The starting design is an antibody Fv modelled against the YlbE-like protein from Aeribacillus. All structures and binding effects described here come from computation, and none is an experimental finding.

Target sequence, possibly a single domain: MRKDLYLYIQQNPLLKQYIREKPYWYRTLTRHPEFLEKMEISMANDYYLTLPHKIEKFSNSIQMMSMMLAMLQAFREN

Starting design: VH: EVKLVESEGGLVQPGSSMKFSCTASGFVFFLAYMAWVRQVPGKGLEWVANINADGNETDYLDSLKSRFIISRDNAKNILYLQMSSLKSEDTATYYCARIMYNGAFKYWGQGTTLTVSS VL: DIVMTQSQKFMSTSVGDRVSVTCKASQNIDDELAWYQQKPGQSPKALIYSASTRYSGVPDRFTGSGSGTDFTLTINNVQSEDLAYFCQQTYSLPYTFGGGTKLEIK

Predicted structure:
Amino acid sequence: MRKDLYLYIQQNPLLKQYIREKPYWYRTLTRHPEFLEKMEISMANDYYLTLPHKIEKFSNSIQMMSMMLAMLQAFREN
Amino acid sequence: EVKLVESEGGLVQPGSSMKFSCTASGFVFFLAYMAWVRQVPGKGLEWVANINADGNETDYLDSLKSRFIISRDNAKNILYLQMSSLKSEDTATYYCARIMYNGAFKYWGQGTTLTVSS
Amino acid sequence: DIVMTQSQKFMSTSVGDRVSVTCKASQNIDDELAWYQQKPGQSPKALIYSASTRYSGVPDRFTGSGSGTDFTLTINNVQSEDLAYFCQQTYSLPYTFGGGTKLEIK
Repeated sequence: MRKDLYLYIQQNPLLKQYIREKPYWYRTLTRHPEFLEKMEISMANDYYLTLPHKIEKFSNSIQMMSMMLAMLQAFREN
Repeated sequence: EVKLVESEGGLVQPGSSMKFSCTASGFVFFLAYMAWVRQVPGKGLEWVANINADGNETDYLDSLKSRFIISRDNAKNILYLQMSSLKSEDTATYYCARIMYNGAFKYWGQGTTLTVSS
Repeated sequence: DIVMTQSQKFMSTSVGDRVSVTCKASQNIDDELAWYQQKPGQSPKALIYSASTRYSGVPDRFTGSGSGTDFTLTINNVQSEDLAYFCQQTYSLPYTFGGGTKLEIK
């Protein structure tokens, strides 16, 4: 994977977690870095089914950040 | 379809302040690094500022750093540019853009024109 | 700052021609160069990144080449529109652009 693309993914906790859950994206982005936006959309859709039900009900950005932090803490304990 | 729509521009006097907003759709905005780029008549394109996904890291053209502030609201999918102490050399068309991990500006708004004239 | 130079401000051409737009960096930037197209009164459109890689949806008549300091955008089958082309270095801050090259269609 290109170093700049790798750093971009690693600097975003949700992308970092998503690629660890779905490691085939690591191989895909090594061959086809142009698929990054496809992975971003895929992540948003997958997390939308589990997380954005709550985000859509909470249009407040503070609530959204709290939900993201709680989700990150839950994954860290795995 | 990606869309970036800048707020209306205007004519202001030197020393004034102005704030542009840019409404984004068609991509995952809270993951995106965003930028402002301006097009100065006679001088071409000039990078203004970058902001990372969560807004805690910003970069500015050195000459603008004391007067311009880039910010974002990820809940509303809006990018901002706050400009203060405006000068005649700030006259330009300002573009909202998504800057990719490789430093290239992949998506551009329609542009909004600022004129600073006495 | 890295200075990007497009020495040809204007190029006369005809529909169907092949033209080459050049861009020179003041220092080595490896392959870290992007190309943009701009129509009069419109915003830039991204064509190429990493010197030679087209974005999805960009016609293959646009070809980027070069590395180091000397870069070329080759446009096959030039269309009937007056268009400008800009290069940008993506190597380091501040990101800088070439002055642009405008095609004048006969």

Numbering runs sequentially along each chain. The heavy chain makes nearly all the contacts, mostly with target helices. Its CDR-H1 lies across a partly hydrophobic patch that includes target Leu14, Leu15, Ile41 and Met43, while CDR-H3 meets Tyr8 and the acidic Glu37 and Glu40. Light Ser50 adds a hydrogen bond to target Arg2.

## Mutant 1

Q: What does heavy p.Leu31Phe do in CDR-H1?

A: It is predicted to be harmful. Leucine hydrogen-bonds to target Tyr8 through the backbone and rests against Asn12, Leu15, Glu40 and Met43. Phenylalanine keeps most of this, trading Asn12 for Leu14, but heavy Arg98 loses its salt bridge to target Glu37. The ring may be too bulky here.

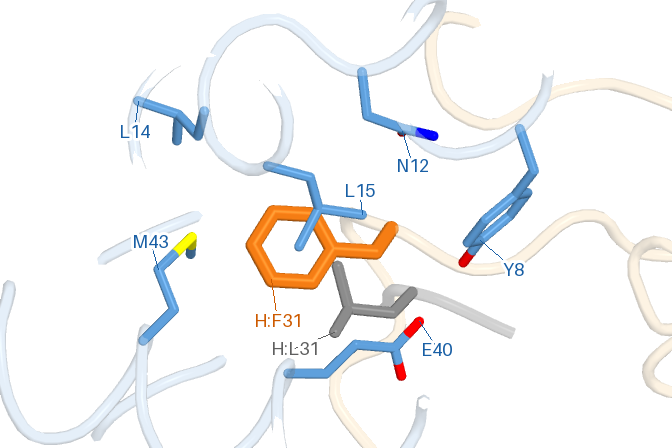
Heavy p.Leu31Phe near target Tyr8, Leu14, Leu15 and Met43, with the old side chain gray, the new one orange and target residues blue. Here and below, any dashes link polar atoms that lie close in one sampled model; only those that persist from model to model count as bonds in the text.

## Mutant 2

Q: How does heavy p.Tyr101Asp, in CDR-H3, affect binding?

A: Computed binding goes down sharply. Tyrosine lies against target Asp4, Leu5, Tyr8 and Leu36, whereas the mutant cannot be placed reliably. Aspartate probably fails to cover this largely nonpolar surface and may repel Asp4.

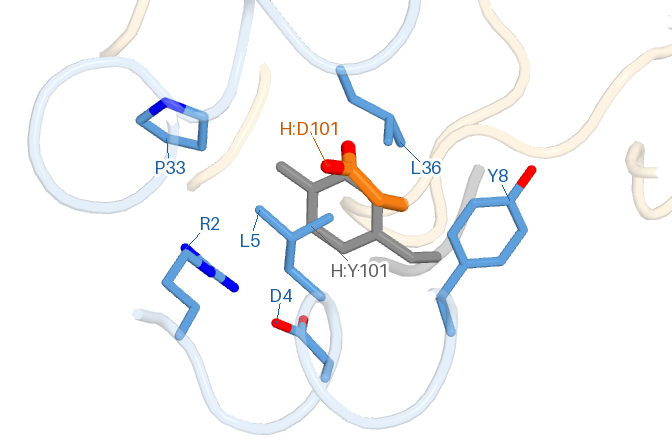
Heavy p.Tyr101Asp laid onto the earlier design's pose, near target Asp4, Leu5, Tyr8 and Leu36.

## Mutant 3

Q: What follows from heavy p.Met100Leu in CDR-H3?

A: The mutant is predicted to bind much worse. Methionine leans on target Glu37, and with leucine the binding mode becomes uncertain. A flexible, unbranched chain may fit where a branched one cannot, though this contact alone hardly explains so large a loss.

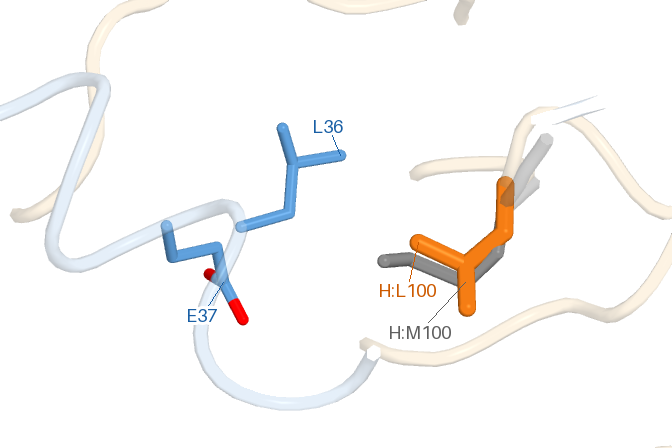
Heavy p.Met100Leu beside target Leu36 and Glu37.

## Mutant 4

Q: What is the effect of heavy p.Lys106Gln in CDR-H3?

A: It is predicted to be strongly deleterious. Lysine lies along target Glu37 and forms a salt bridge with it. The glutamine mutant has no dependable placement, which suggests that the positive charge matters.

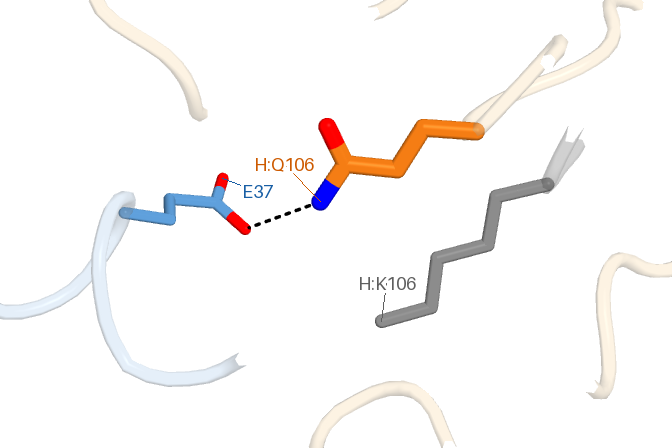
Heavy p.Lys106Gln beside target Glu37.

## Mutant 5

Q: How does heavy p.Val28Ala fare in CDR-H1?

A: Computed binding goes down. Valine sits against target Glu40 and Ile41, while alanine touches Met71 instead. Heavy Glu1 picks up target Asn78, but heavy Met100 and Lys106 no longer nestle against Glu37. Alanine seems too small to hold the original fit.

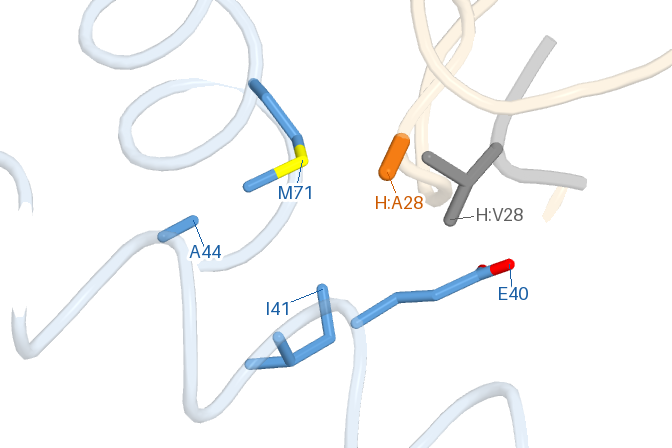
Heavy p.Val28Ala with target Glu40, Ile41, Ala44 and Met71.

## Mutant 6

Q: What happens with heavy p.Tyr33Asn in CDR-H1?

A: The change is predicted to be helpful, and this mutant becomes the running best. Tyrosine rests on target Tyr8 and hydrogen-bonds to Gln11, whereas asparagine only grazes Tyr8. The binder repositions, and heavy Arg98 loses its salt bridge to target Glu37. These losses do not explain the gain, though a smaller residue may let the loop settle differently.

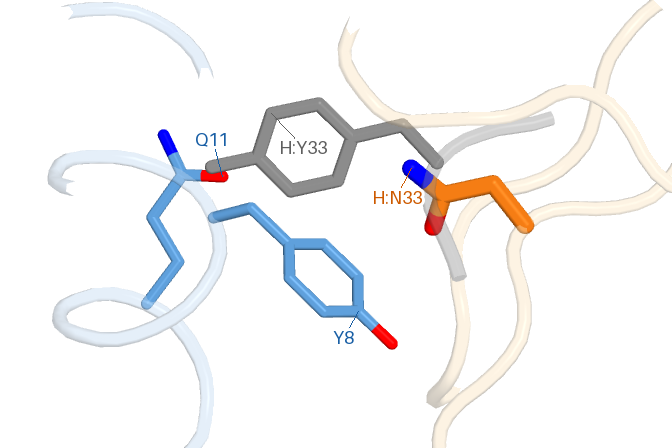
Heavy p.Tyr33Asn near target Tyr8 and Gln11.

## Mutant 7

Q: With heavy Asn33 in place, what does heavy p.Tyr107Leu do in CDR-H3?

A: It is predicted to be deleterious. Tyrosine both touches and hydrogen-bonds to target Glu37, while leucine makes no lasting contact. The binder moves, and heavy Leu31 parts from target Met43. Leucine's lack of a hydrogen-bond donor is a likely cause.

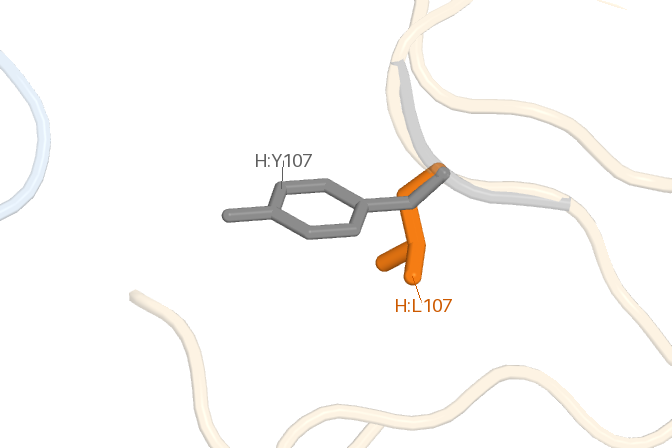
Heavy p.Tyr107Leu with the old binder laid onto the new pose and no target residue close enough to be drawn.

## Mutant 8

Q: How does heavy p.Leu31Glu compare with the running best?

A: It is predicted to bind far worse. Leucine holds its backbone bond to target Tyr8 and contacts Leu15, Glu40 and Met43, but glutamate leaves the complex poorly defined. A negative charge probably suits neither the hydrophobic neighbours nor Glu40.

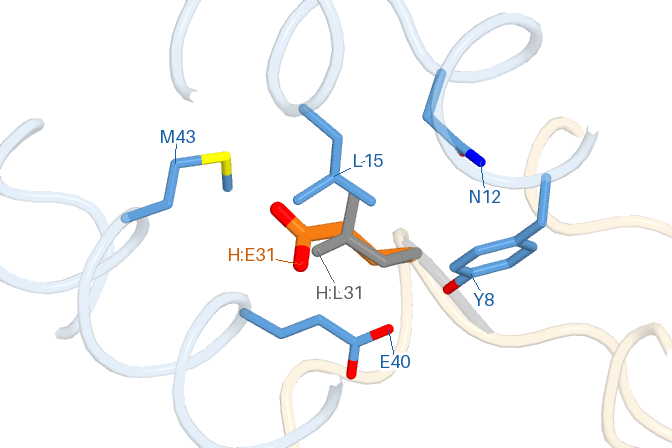
Heavy p.Leu31Glu laid onto the earlier design's pose, near target Tyr8, Leu15, Glu40 and Met43.

## Mutant 9

Q: What comes of heavy p.Asn33Asp?

A: Computed binding goes down. Asparagine's faint touch on target Tyr8 gives way to no consistent contact, and the binder sits differently. The two residues are similar in size, so the added charge, facing an acidic site, may be responsible.

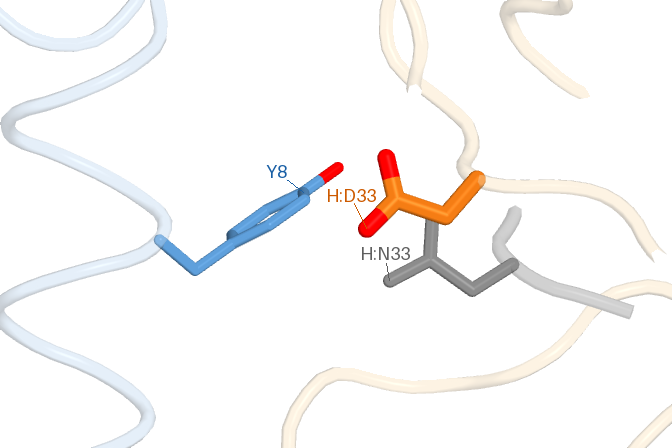
Heavy p.Asn33Asp near target Tyr8.

## Mutant 10

Q: What does heavy p.Asn102Tyr do in CDR-H3?

A: It is predicted to be beneficial and joins heavy Asn33 in the running best. Both asparagine and tyrosine merely brush target Arg2 and Asp4. Elsewhere, heavy Arg98 regains its salt bridge to target Glu37, and light Ser50 loses its hydrogen bond to Arg2. The benefit may be indirect, through the shape of the loop.

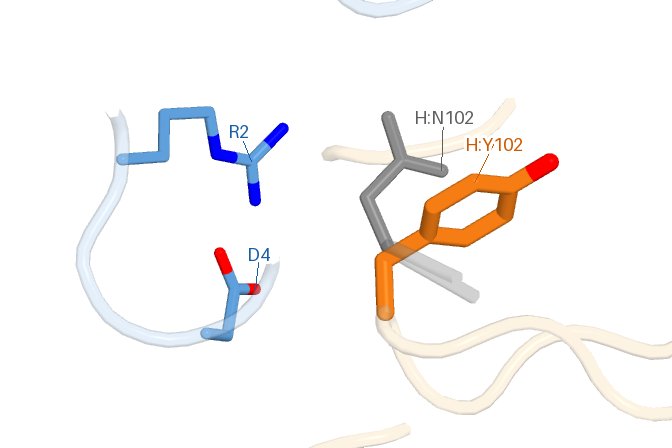
Heavy p.Asn102Tyr near target Arg2 and Asp4.

## Mutant 11

Q: How does heavy p.Arg98Lys, at the base of CDR-H3, affect binding?

A: The mutant is predicted to bind worse. Arginine hydrogen-bonds to target Tyr8 and forms salt bridges with Glu37 and Glu40. Lysine keeps only the Glu37 bridge, and the binder shifts. Charge alone seems insufficient, since arginine's broad guanidinium group can reach several partners at once.

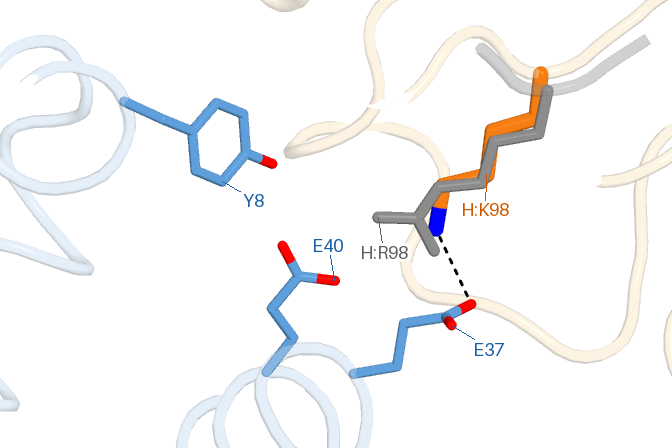
Heavy p.Arg98Lys with target Tyr8, Glu37 and Glu40.

## Mutant 12

Q: What is the outcome of heavy p.Leu31Arg?

A: It is predicted to be very harmful. Leucine fits among target Tyr8, Asn12, Leu15, Glu40 and Met43, while arginine yields no trustworthy arrangement. Despite nearby Glu40, this spot appears to tolerate a long side chain of either charge poorly.

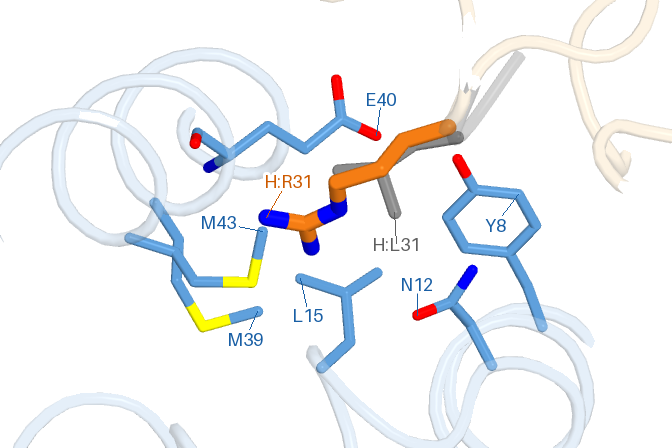
Heavy p.Leu31Arg laid onto the earlier design's pose, near target Tyr8, Leu15, Glu40 and Met43.

## Mutant 13

Q: How does heavy p.Leu31Val fare?

A: Computed binding goes up, and valine is carried into the running best. It keeps leucine's backbone bond to target Tyr8 and the contacts with Asn12, Leu15 and Glu40, giving up Met43. As the binder resettles, heavy Ser25 reaches target Asn78 and heavy Phe30 reaches Met71. Set beside phenylalanine, glutamate and arginine, this suggests that a compact nonpolar residue lets the loop seat best.

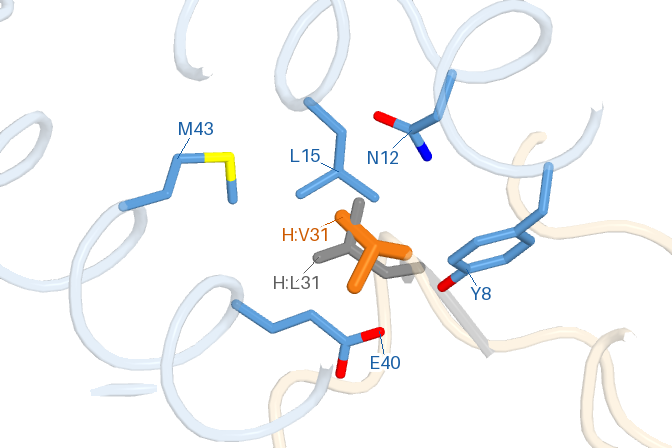
Heavy p.Leu31Val with target Tyr8, Asn12, Leu15, Glu40 and Met43.

## Mutant 14

Q: What follows from heavy p.Arg98His?

A: The change is predicted to be harmful. Arginine's bonds to target Tyr8, Glu37 and Glu40 disappear, and histidine finds no stable partner. Being shorter and mostly uncharged, it probably cannot span the acidic pair.

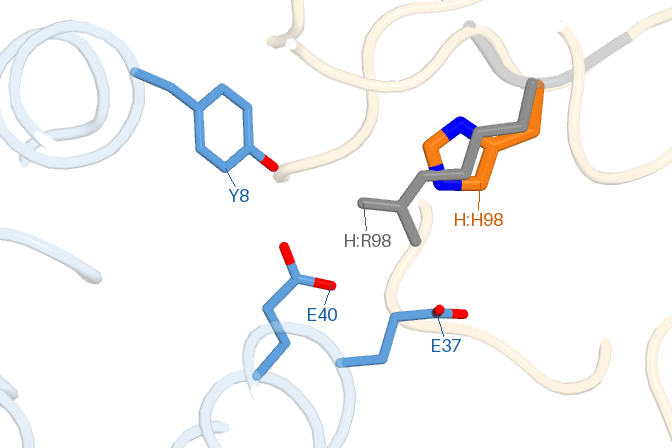
Heavy p.Arg98His with target Tyr8, Glu37 and Glu40.

## Mutant 15

Q: What does heavy p.Tyr101Val do?

A: Computed binding goes down steeply. Of tyrosine's contacts with target Asp4, Leu5, Tyr8 and Leu36, valine keeps only Tyr8. A new backbone hydrogen bond from heavy Ala24 to target Asn78 does not make up for this. Together with the aspartate mutant, the result points to a need for a large ring.

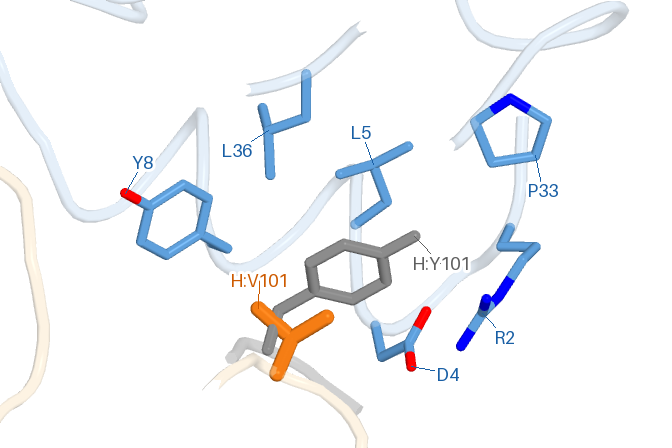
Heavy p.Tyr101Val near target Asp4, Leu5, Tyr8 and Leu36.

## The final design

The best design overall is mutant 13, which combines heavy p.Leu31Val, p.Tyr33Asn and p.Asn102Tyr. It is predicted to bind far better than the start, and its interface is modelled with confidence.

Final design: VH: EVKLVESEGGLVQPGSSMKFSCTASGFVFFVANMAWVRQVPGKGLEWVANINADGNETDYLDSLKSRFIISRDNAKNILYLQMSSLKSEDTATYYCARIMYYGAFKYWGQGTTLTVSS VL: DIVMTQSQKFMSTSVGDRVSVTCKASQNIDDELAWYQQKPGQSPKALIYSASTRYSGVPDRFTGSGSGTDFTLTINNVQSEDLAYFCQQTYSLPYTFGGGTKLEIK

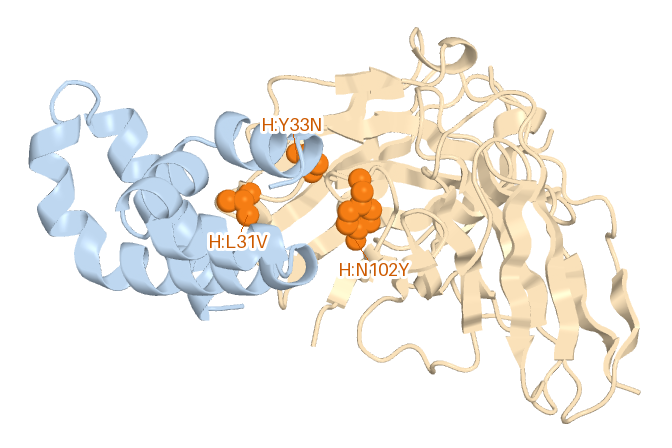
The whole final complex, with the target pale blue, the binder pale orange and the side chains that differ from the start as orange spheres.

## What this target wants

The predictions favor a heavy CDR-H3 that surrounds the target's acidic patch. Arg98 links target Tyr8, Glu37 and Glu40, while Lys106 supplies a positive charge, Tyr107 a hydrogen bond and Met100 a flexible contact, all at Glu37. Heavy Tyr101 provides the broad aromatic side chain that covers target Asp4, Leu5, Tyr8 and Leu36.

In heavy CDR-H1, they favor nonpolar residues of the right size. Val28 meets target Glu40, Ile41, Ala44 and Phe75, and compact Val31 sits by Tyr8, Asn12, Leu15 and Glu40. Heavy Phe30, never varied, covers target Leu14, Met43, Met71 and Leu72. At the edge of the interface, neutral asparagine is preferred at heavy 33 and tyrosine at heavy 102, for reasons the contacts leave unclear.

In the heavy chain, the predictions advise against bulk or charge at 31, aspartate at 33, and shrinking 28 or 101. They also disfavor giving up the charge at 106 or the tyrosine at 107, and even conservative-looking changes at 98 and 100.